# Mutating a minibinder against a Leptospira nuclear transport factor 2 family protein

Target, a nuclear transport factor 2 family protein from Leptospira: MVTDQMNIEGKKKSLEKEFLSIMKNIDERNISEVESKFHNEYADSVYIKGSESVFSSNNSNYIQSLRDGKIGGVRRDVQIHSVDFLDRFGFVLAALESNVMKFQSMYTFYLDQADWKLIKAVVVAEKK

Starting binder, 89 residues: PSPERRRLVRSLREVAERYARALERDGGSGDSEEISEAREMLFFAHLEARGLYRDNEEDLREAERLIRAFDFSDFDPSKLDRLLSFIEQ

The predicted pose of the binder on its target:
Amino acid sequence: MVTDQMNIEGKKKSLEKEFLSIMKNIDERNISEVESKFHNEYADSVYIKGSESVFSSNNSNYIQSLRDGKIGGVRRDVQIHSVDFLDRFGFVLAALESNVMKFQSMYTFYLDQADWKLIKAVVVAEKK
Amino acid sequence: PSPERRRLVRSLREVAERYARALERDGGSGDSEEISEAREMLFFAHLEARGLYRDNEEDLREAERLIRAFDFSDFDPSKLDRLLSFIEQ
């Protein structure tokens, strides 16, 4: 929970905690926890390194892929490189790595009534 | 075949090998992390195939049909062979 009185370091810690929580819940396929933290307007763009294409999904497509077992269920190591803010938006630049994939990603969160919700992702995916 | 197609073929062979090893280790369970890894690799291989055929709707539809027919729950080497042959032509 984030209040108007919280300083920037507190906002950073709150966002990092929420980001790590969402990533862990994806890796564990805790679907209702993940779904509760995705903004209704969530959208992403995914580029697979070495390809010529960018792919997009939205809230329902992402959650359905998780339900179908097409994604998730794979433990990933997470490195947060930076956290920045633009008013109600928070941005997390991070690297994620499993046994089979590496990701370099920028995640955008929106502060919705004191709760951080994931609203955008831009992902560079690479097969190991 | 192009370098991009050969890379996709190698990825799909690796997916199949990981899946087969996971099944031997788990006694046929569908829930191991290794199975999830193989499914995720297949998910991204599917995206690569969509990119490869993005300018040809007929080829894109066929690639997607063959990838969907390649189902880990009912692994069939002939389905894999058909998919790989399509990609390599």
């Amino acid at each position: 929970m984030v209040t108007d009185q919280m300083n920037i370091e507190g906002k950073k810690k709150s966002l990092e905690k929420e980001f790590l929580s969402i990533m862990k819940n994806i890796d564990e396929r805790n679907i209702s926890e993940v779904e509760s933290k995705f903004h209704n307007e969530y959208a992403d763009s995914v580029y697979i390194k070495g390809s010529e294409s960018v792919f997009s999904s939205n809230n329902s497509n992402y959650i359905q892929s998780l339900r179908d077992g097409k994604i998730g269920g794979v433990r990933r190591d997470v490195q947060i490189h930076s956290v920045d803010f633009l008013d109600r938006f928070g941005f997390v630049l991070a690297a994620l790595e499993s046994n089979v994939m590496k990701f370099q990603s920028m995640y955008t969160f929106y502060l919705d009534q004191a709760d951080w919700k994931l609203i955008k992702a831009v992902v560079v995916a690479e097969k190991k | 075949p192009s370098p991009e197609r050969r890379r996709l073929v190698r990825s799909l062979r690796e997916v199949a090998e990981r899946y087969a090893r996971a099944l031997e280790r788990d006694g046929g369970s569908g829930d191991s992390e290794e199975i999830s890894e193989a499914r995720e690799m297949l998910f991204f291989a599917h995206l690569e195939a969509r990119g490869l055929y993005r300018d040809n709707e007929e080829d894109l539809r066929e690639a997607e049909r063959l990838i969907r027919a390649f189902d880990f729950s009912d692994f069939d080497p002939s389905k894999l062979d058909r998919l790989l042959s399509f990609i390599e032509q």

The site combines nonpolar strand residues of the target (Ile48, Phe55, Met101, Phe103, Ala125) with Lys127 and loops that include Glu52, Lys70 to Arg75, Asn99 and Val100. The binder meets it mainly through helix 2. All structures are computed, and every effect reported here rests on a prediction of the interface rather than a measurement. Each design is made from the best so far, the incumbent, and compared with it.

## Arg18Gln and Glu37Ile

Arg18, in binder helix 1, grazes target Val100. Glu37, in helix 2, rests on target Val74 and Val100 and hydrogen-bonds to Asn99. Carrying both mutations, the binder is predicted to be far weaker than the incumbent. No reliable pose emerges. Isoleucine cannot hydrogen-bond to Asn99 through its side chain, which may matter, but the mutations cannot be separated.

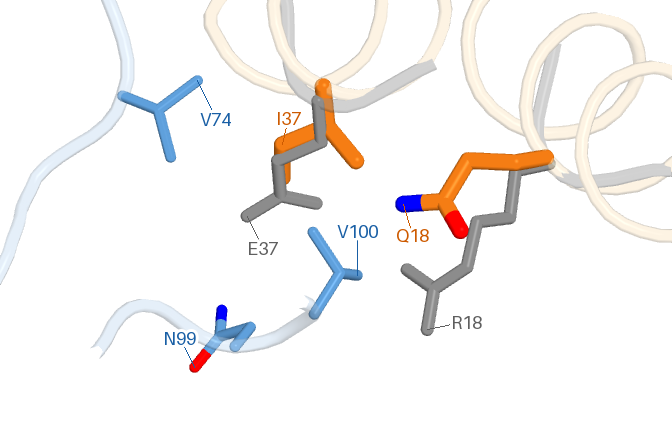
Glu37Ile and Arg18Gln near target Val74, Asn99 and Val100, with old side chains gray, new ones orange and target residues blue. Each close-up shows one of several predicted models, with close polar atoms joined by dashes; the text follows the consensus of the predictions, so the two can differ.

## Glu14Asp, Arg18His, Glu40Asp and Arg50Ser

In binder helix 1, Glu14 brushes target Lys127 and Arg18 brushes Val100. In helix 2, Glu40 lightly contacts a pocket including target Lys70, Val74 and Met101, and Arg50 lies against Phe55. The mutant's predicted binding is greatly diminished, and its placement is uncertain. Every replacement is shorter, so lost reach is a plausible cause.

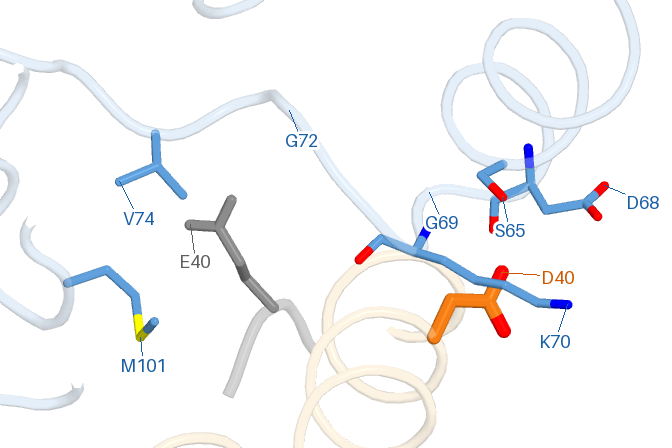
Glu40Asp, overlaid on the earlier pose, near target Lys70, Gly72, Val74 and Met101.

## Ser11Arg, Glu33Leu, Arg39His and Phe43Val

Binder Ser11 hydrogen-bonds to target Lys127. Glu33 contacts target Val74 and holds Arg75 by a salt bridge and a backbone hydrogen bond. Arg39 skims target Gly69 and Lys70, while Phe43 covers Lys70 and Ile71. The predicted affinity falls far below the incumbent's, with no dependable pose. Possible causes include a positive charge near Lys127, the loss of Arg75's acidic partner and less cover for Ile71.

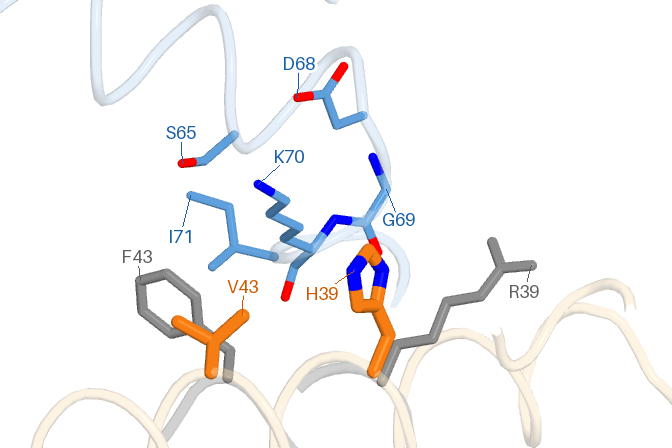
Phe43Val and Arg39His, overlaid on the earlier pose, near target Gly69, Lys70 and Ile71.

## Val9Ala and His46Glu

Neither Val9 in binder helix 1 nor His46 in helix 2 has a steady target contact. With both mutations, the binder is predicted to be stronger, and it becomes the incumbent. The new residues also stay clear of the target, so contacts do not explain the gain. Alanine and glutamate both favor helices and might steady the fold.

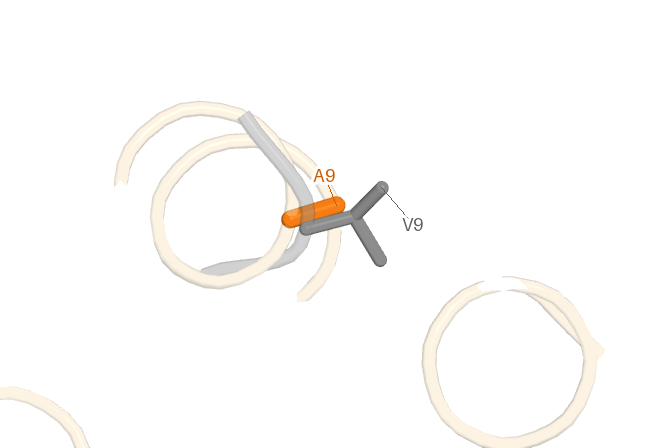
Val9Ala, with no target residue close enough to draw.

## Leu8Val

Leu8, in binder helix 1, makes no lasting contact with the target. Predicted binding is enhanced, and the mutation is kept. Val8 makes none either, but binder Arg39 now leans on target Lys70 despite their like charges, the backbone of binder Gly51 hydrogen-bonds to target Ser53, and binder Glu14 loses a salt bridge to Lys127. The smaller side chain may let the helices settle differently.

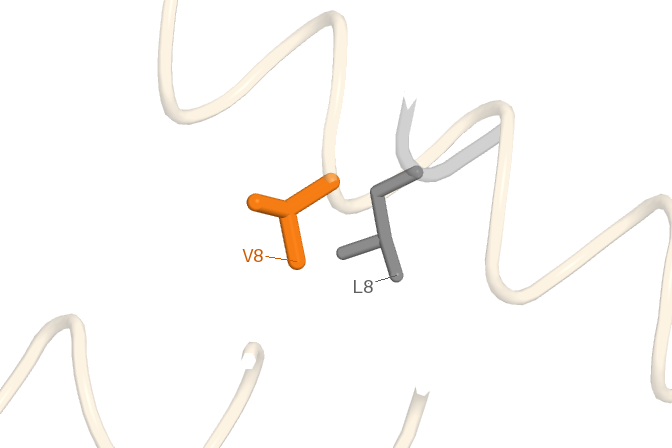
Leu8Val, with no target residue within drawing range.

## Arg39Lys, Phe44Val and Leu47Ile

All three sit in binder helix 2. Arg39 contacts target Lys70; Phe44 nestles among Ile48, Met101, Phe103 and Ala125; Leu47 spans Ile48 and Phe55. The modelled affinity trails the incumbent's by a wide margin. Val44 touches target Lys127 but no longer reaches Phe103 or Ala125, Ile47 loses Ile48, and Lys39 only skims its loop. An underfilled hydrophobic patch is a likely contributor.

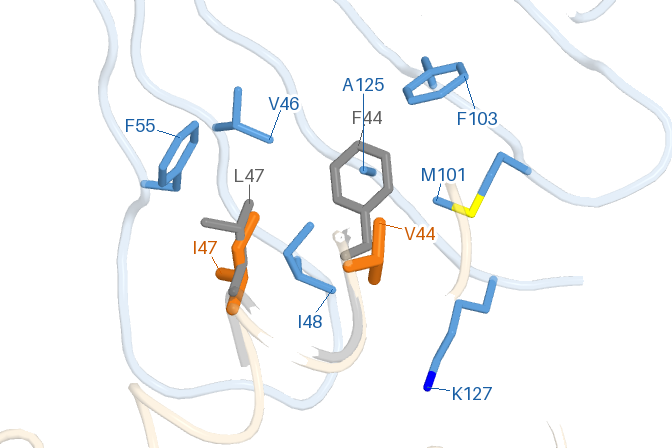
Phe44Val and Leu47Ile among target Ile48, Phe55, Met101, Phe103 and Ala125.

## Ser11Glu, Met41Leu, Phe72Ala and Leu84Ile

Binder Ser11 now only grazes target Lys127, and Met41 rests on Val100. Phe72 in helix 3 and Leu84 in helix 4 have no steady target contacts. This design is predicted to bind more strongly and becomes the incumbent. Leu41 keeps Val100 and adds Lys127, while the other new residues make no consistent contact. Leucine may suit the lysine's aliphatic stem, though its contribution is not isolated.

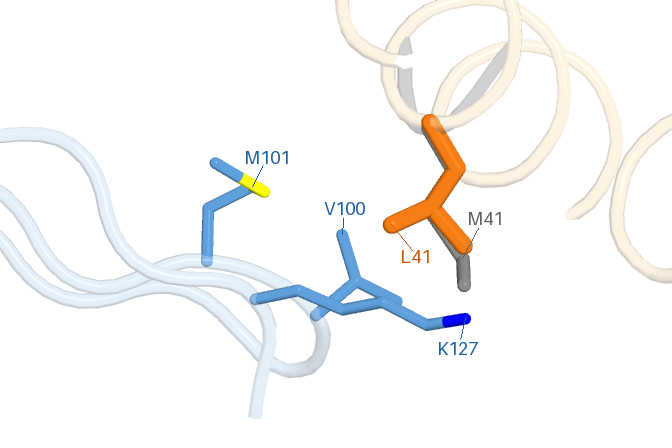
Met41Leu beside target Val100, Met101 and Lys127.

## Arg54Lys

Arg54, in the binder loop after helix 2, lies against target Glu52 and hydrogen-bonds to Ser53. The mutant's computed binding is sharply diminished, and no trustworthy pose is found. Lysine keeps the charge but offers fewer hydrogen-bond donors, which might matter in this particular background. Without a pose, the cause remains unclear.

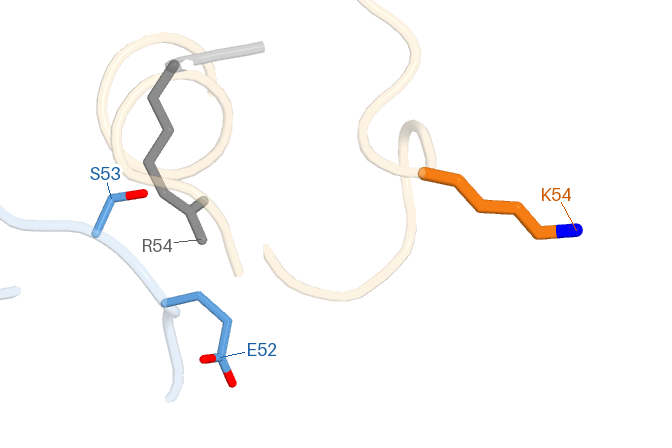
Arg54Lys, overlaid on the earlier pose, beside target Glu52 and Ser53.

## Glu40Asn

Binder Glu40 makes light contact with target Lys70, Ile71, Gly72, Val74, Val100, Met101 and Phe103. The affinity predicted with asparagine is far below the incumbent's, and the binder has no well-defined placement. Light contacts can evidently matter. The earlier aspartate also came in a much weaker prediction, suggesting that glutamate's length, or its stronger helix preference, counts here.

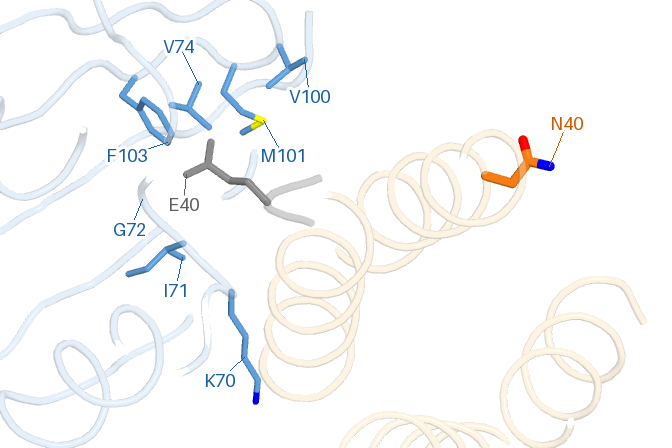
Glu40Asn, overlaid on the earlier pose, among target Lys70, Val74, Val100, Met101 and Phe103.

## Glu33Trp and Phe44Ile

Binder Glu33 touches target Val74 and pairs with Arg75, while Phe44 fills the patch of Ile48, Met101, Phe103 and Ala125. Carrying both mutations, the binder is expected to be weaker than the incumbent. Trp33 lies against Arg75 without the salt bridge or hydrogen bond, and Ile44, like valine, falls short of Phe103 and Ala125. Either loss could be responsible.

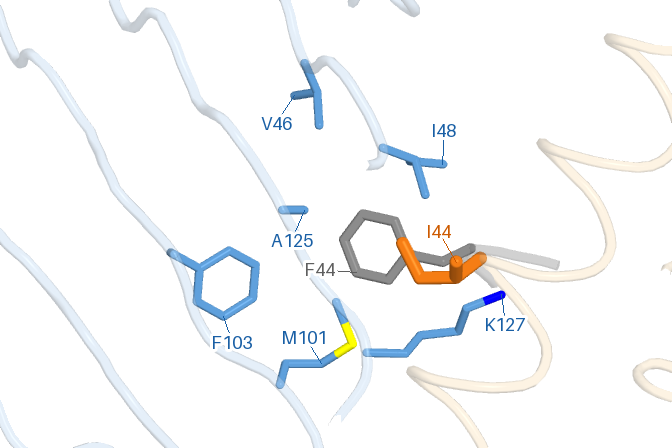
Phe44Ile facing target Ile48, Met101, Phe103 and Ala125.

## Leu47Ile and Glu48Thr

Binder Leu47 contacts target Ile48 and Phe55, and binder Glu48 also rests on that isoleucine. Predicted binding is heavily diminished. Ile47 retains both partners, but Thr48 only brushes target Ile48 and Ser51, and binder Phe44 loses Ala125. Adjacent β-branched residues may strain helix 2, and threonine lacks glutamate's reach.

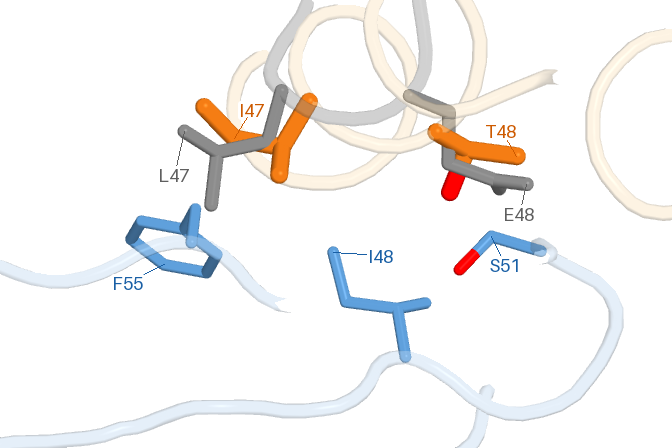
Leu47Ile and Glu48Thr near target Ile48, Ser51 and Phe55.

## Arg68Asp

Arg68, in binder helix 3, has no regular partner on the target. The predicted affinity roughly equals the incumbent's, and the mutation is not retained here. Asp68 has no partner either, though binder Arg54 gains a hydrogen bond to the backbone of target Glu52. Distance from the interface probably explains why a charge reversal is tolerated.

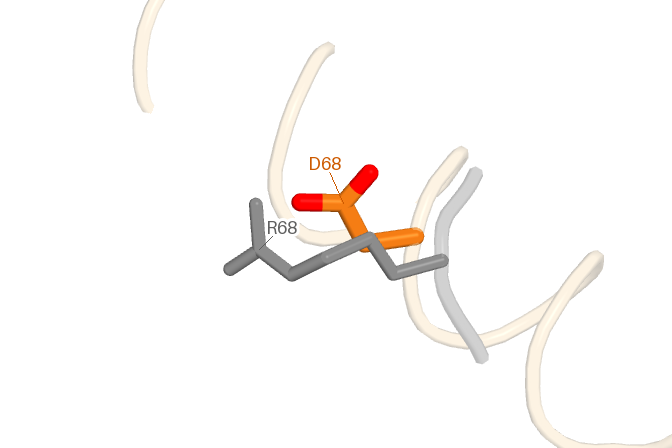
Arg68Asp, with no target residue near enough to show.

## Arg18Lys, Leu47Met and Glu48Lys

Binder Arg18 grazes target Val100, Leu47 bridges Ile48 and Phe55, and Glu48 leans on target Ile48. With these mutations, the binder is predicted to be much weaker. Lys18 loses contact and Met47 keeps both partners. Binder Lys48 touches target Ile48 and Gly50 and hydrogen-bonds to the Lys49 backbone. These additions do not explain the drop; positive charge near target Lys49 and Lys127 may be unfavorable.

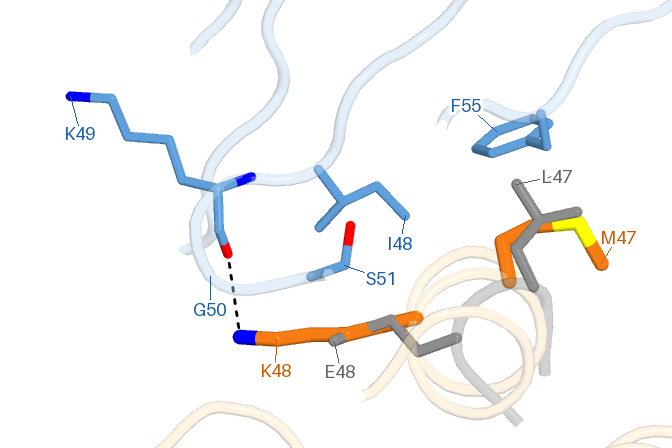
Glu48Lys and Leu47Met near target Ile48, Lys49, Gly50 and Phe55.

## Glu4Leu, Ile35Val and Arg54Lys

Glu4, in binder helix 1, brushes target Glu52. Ile35 has no steady target contact, and Arg54 engages target Glu52 and Ser53. Predicted binding is about preserved, and the incumbent stays. Leu4 settles against Glu52, Lys54 touches Glu52 and Ser53 without the hydrogen bond, and binder Arg7 hydrogen-bonds to the target Gly50 backbone. Since Arg54Lys alone was costly, its companions apparently compensate, perhaps by removing an acid near Glu52.

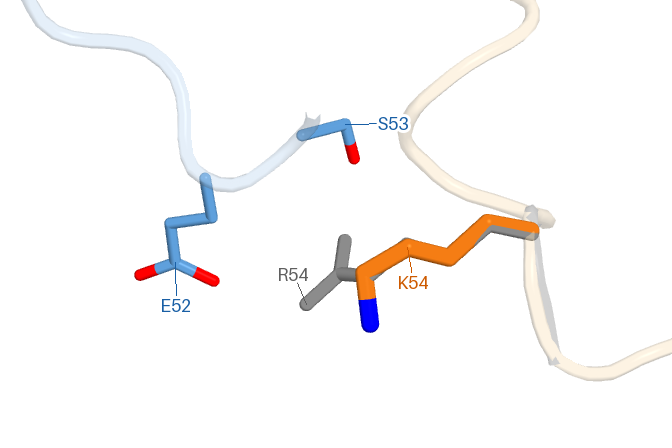
Arg54Lys next to target Glu52 and Ser53.

## Ala45Leu, Arg68Asp and Phe70Leu

Ala45 in binder helix 2, and Arg68 and Phe70 in helix 3, all lack steady target contacts. The predicted affinity exceeds the incumbent's, and all three mutations carry forward. Leu45 reaches target Lys127, while Asp68 and Leu70 stay off the target. Binder Glu40 now packs against target Met101, and binder Asp71 forms a salt bridge with target Lys70. Arg68Asp alone changed little, so the gain probably involves one or both leucines.

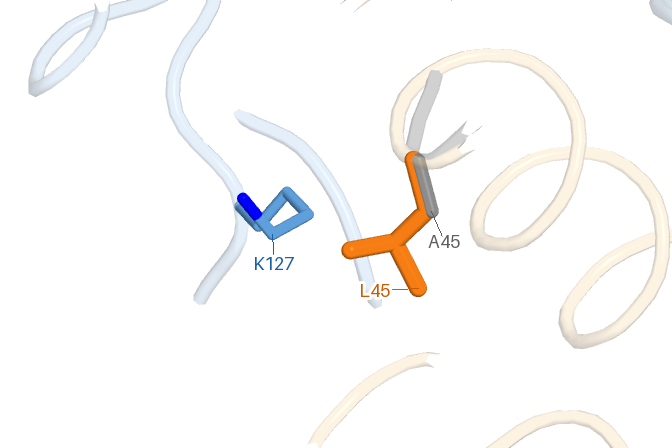
Ala45Leu beside target Lys127.

## Glu33Ala and Glu37Leu

Binder Glu33 pairs with target Arg75, Glu37 hydrogen-bonds to Asn99, and both touch Val74. The mutant's modelled binding is diminished. Ala33 loses contact altogether. Leu37 sits against target Val74, Asn99 and Val100 without a hydrogen bond, and binder Glu40 no longer packs against Met101. Nonpolar contact seems a poor substitute for polar pairing along these loops.

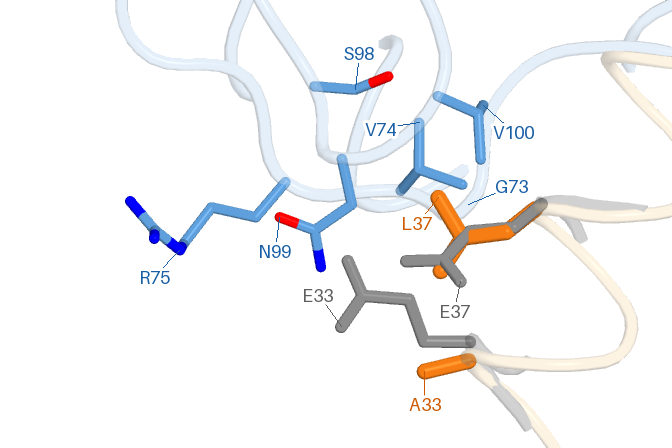
Glu37Leu and Glu33Ala near target Val74, Arg75, Asn99 and Val100.

## Arg18Trp, Phe43Asp and Glu48Asp

Binder Arg18 skims target Val100, and Phe43 covers Lys70 and Ile71. Binder Glu48 rests on target Ile48 and now forms a salt bridge with Lys127. The expected affinity is far lower than the incumbent's. Trp18 has no steady contact, Asp43 hardly reaches its neighbors, and Asp48 loses the bridge. Binder Leu45 also leaves Lys127. Both aspartates are probably too small, and one puts a charge beside nonpolar target Ile71.

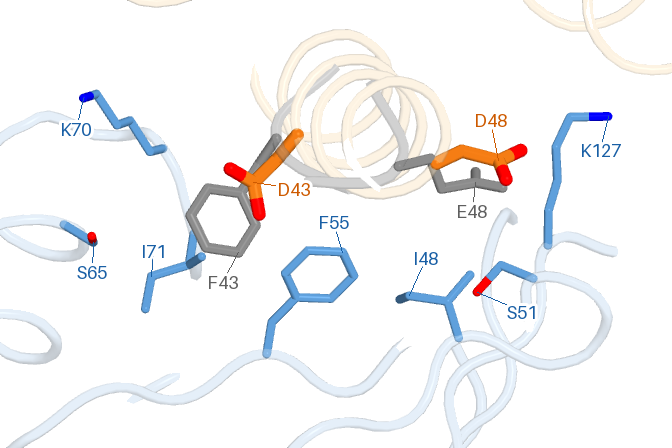
Glu48Asp and Phe43Asp near target Ile48, Lys70, Ile71 and Lys127.

## Pro1Met, Arg18Met and Ser78Glu

Pro1 at the binder's N-terminus and Ser78 in helix 4 make no steady target contact, while Arg18 grazes target Val100. Carrying these mutations, the binder is predicted to be about as strong as the incumbent, which stays. None of the new residues engages the target. Arg18 thus appears dispensable, so the earlier losses involving it may owe more to the accompanying mutations.

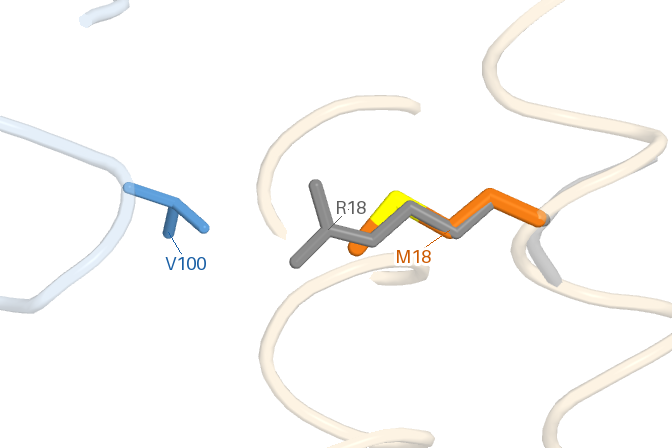
Arg18Met near target Val100.

## The best design and what the target favors

The best design is the one completed by Ala45Leu, Arg68Asp and Phe70Leu. It also carries Leu8Val, Val9Ala, Ser11Glu, Met41Leu, His46Glu, Phe72Ala and Leu84Ile. It is predicted to bind far better than the start, with a confidently modelled interface.

Final binder: PSPERRRVARELREVAERYARALERDGGSGDSEEISEARELLFFLELEARGLYRDNEEDLREAERLIDALDASDFDPSKLDRLISFIEQ

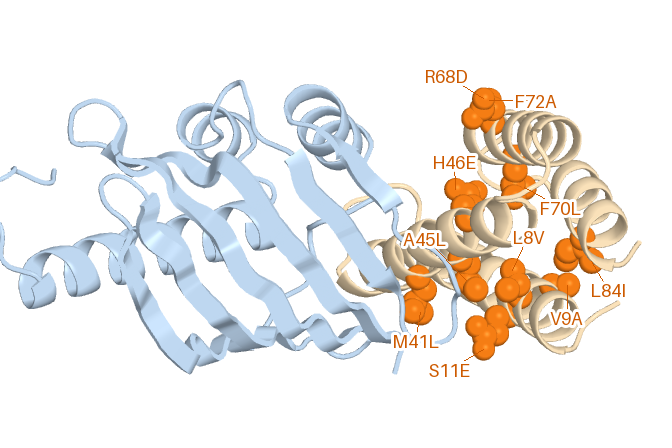
The final complex, target pale blue and binder pale orange, with side chains that differ from the start as orange spheres.

The predictions favor large hydrophobic side chains along binder helix 2: Phe44 against target Ile48, Met101 and Phe103, Phe43 against target Lys70 and Ile71, and Leu47 against target Ile48 and Phe55. Binder Leu41 and Leu45 extend this surface to target Lys127.

Around that core, they favor acids with enough reach. Binder Glu33 pairs with target Arg75, Glu37 with Asn99, and Glu11 and Glu48 with Lys127, while Glu40 lies against Met101. Binder Asp71 adds a bridge to target Lys70. Arginine is the safer choice at binder position 54, beside target Glu52, although lysine is tolerated in one combination.

The predictions argue against shrinking either phenylalanine, putting isoleucine at binder position 47, and shortening, neutralizing or reversing the helix 2 glutamates at 33, 37, 40 and 48. Only Glu40 among these is tested alone, so the rest are inferences from combined mutations. Positions off the interface also deserve attention, since Leu8Val improves predicted binding without any steady target contact of its own.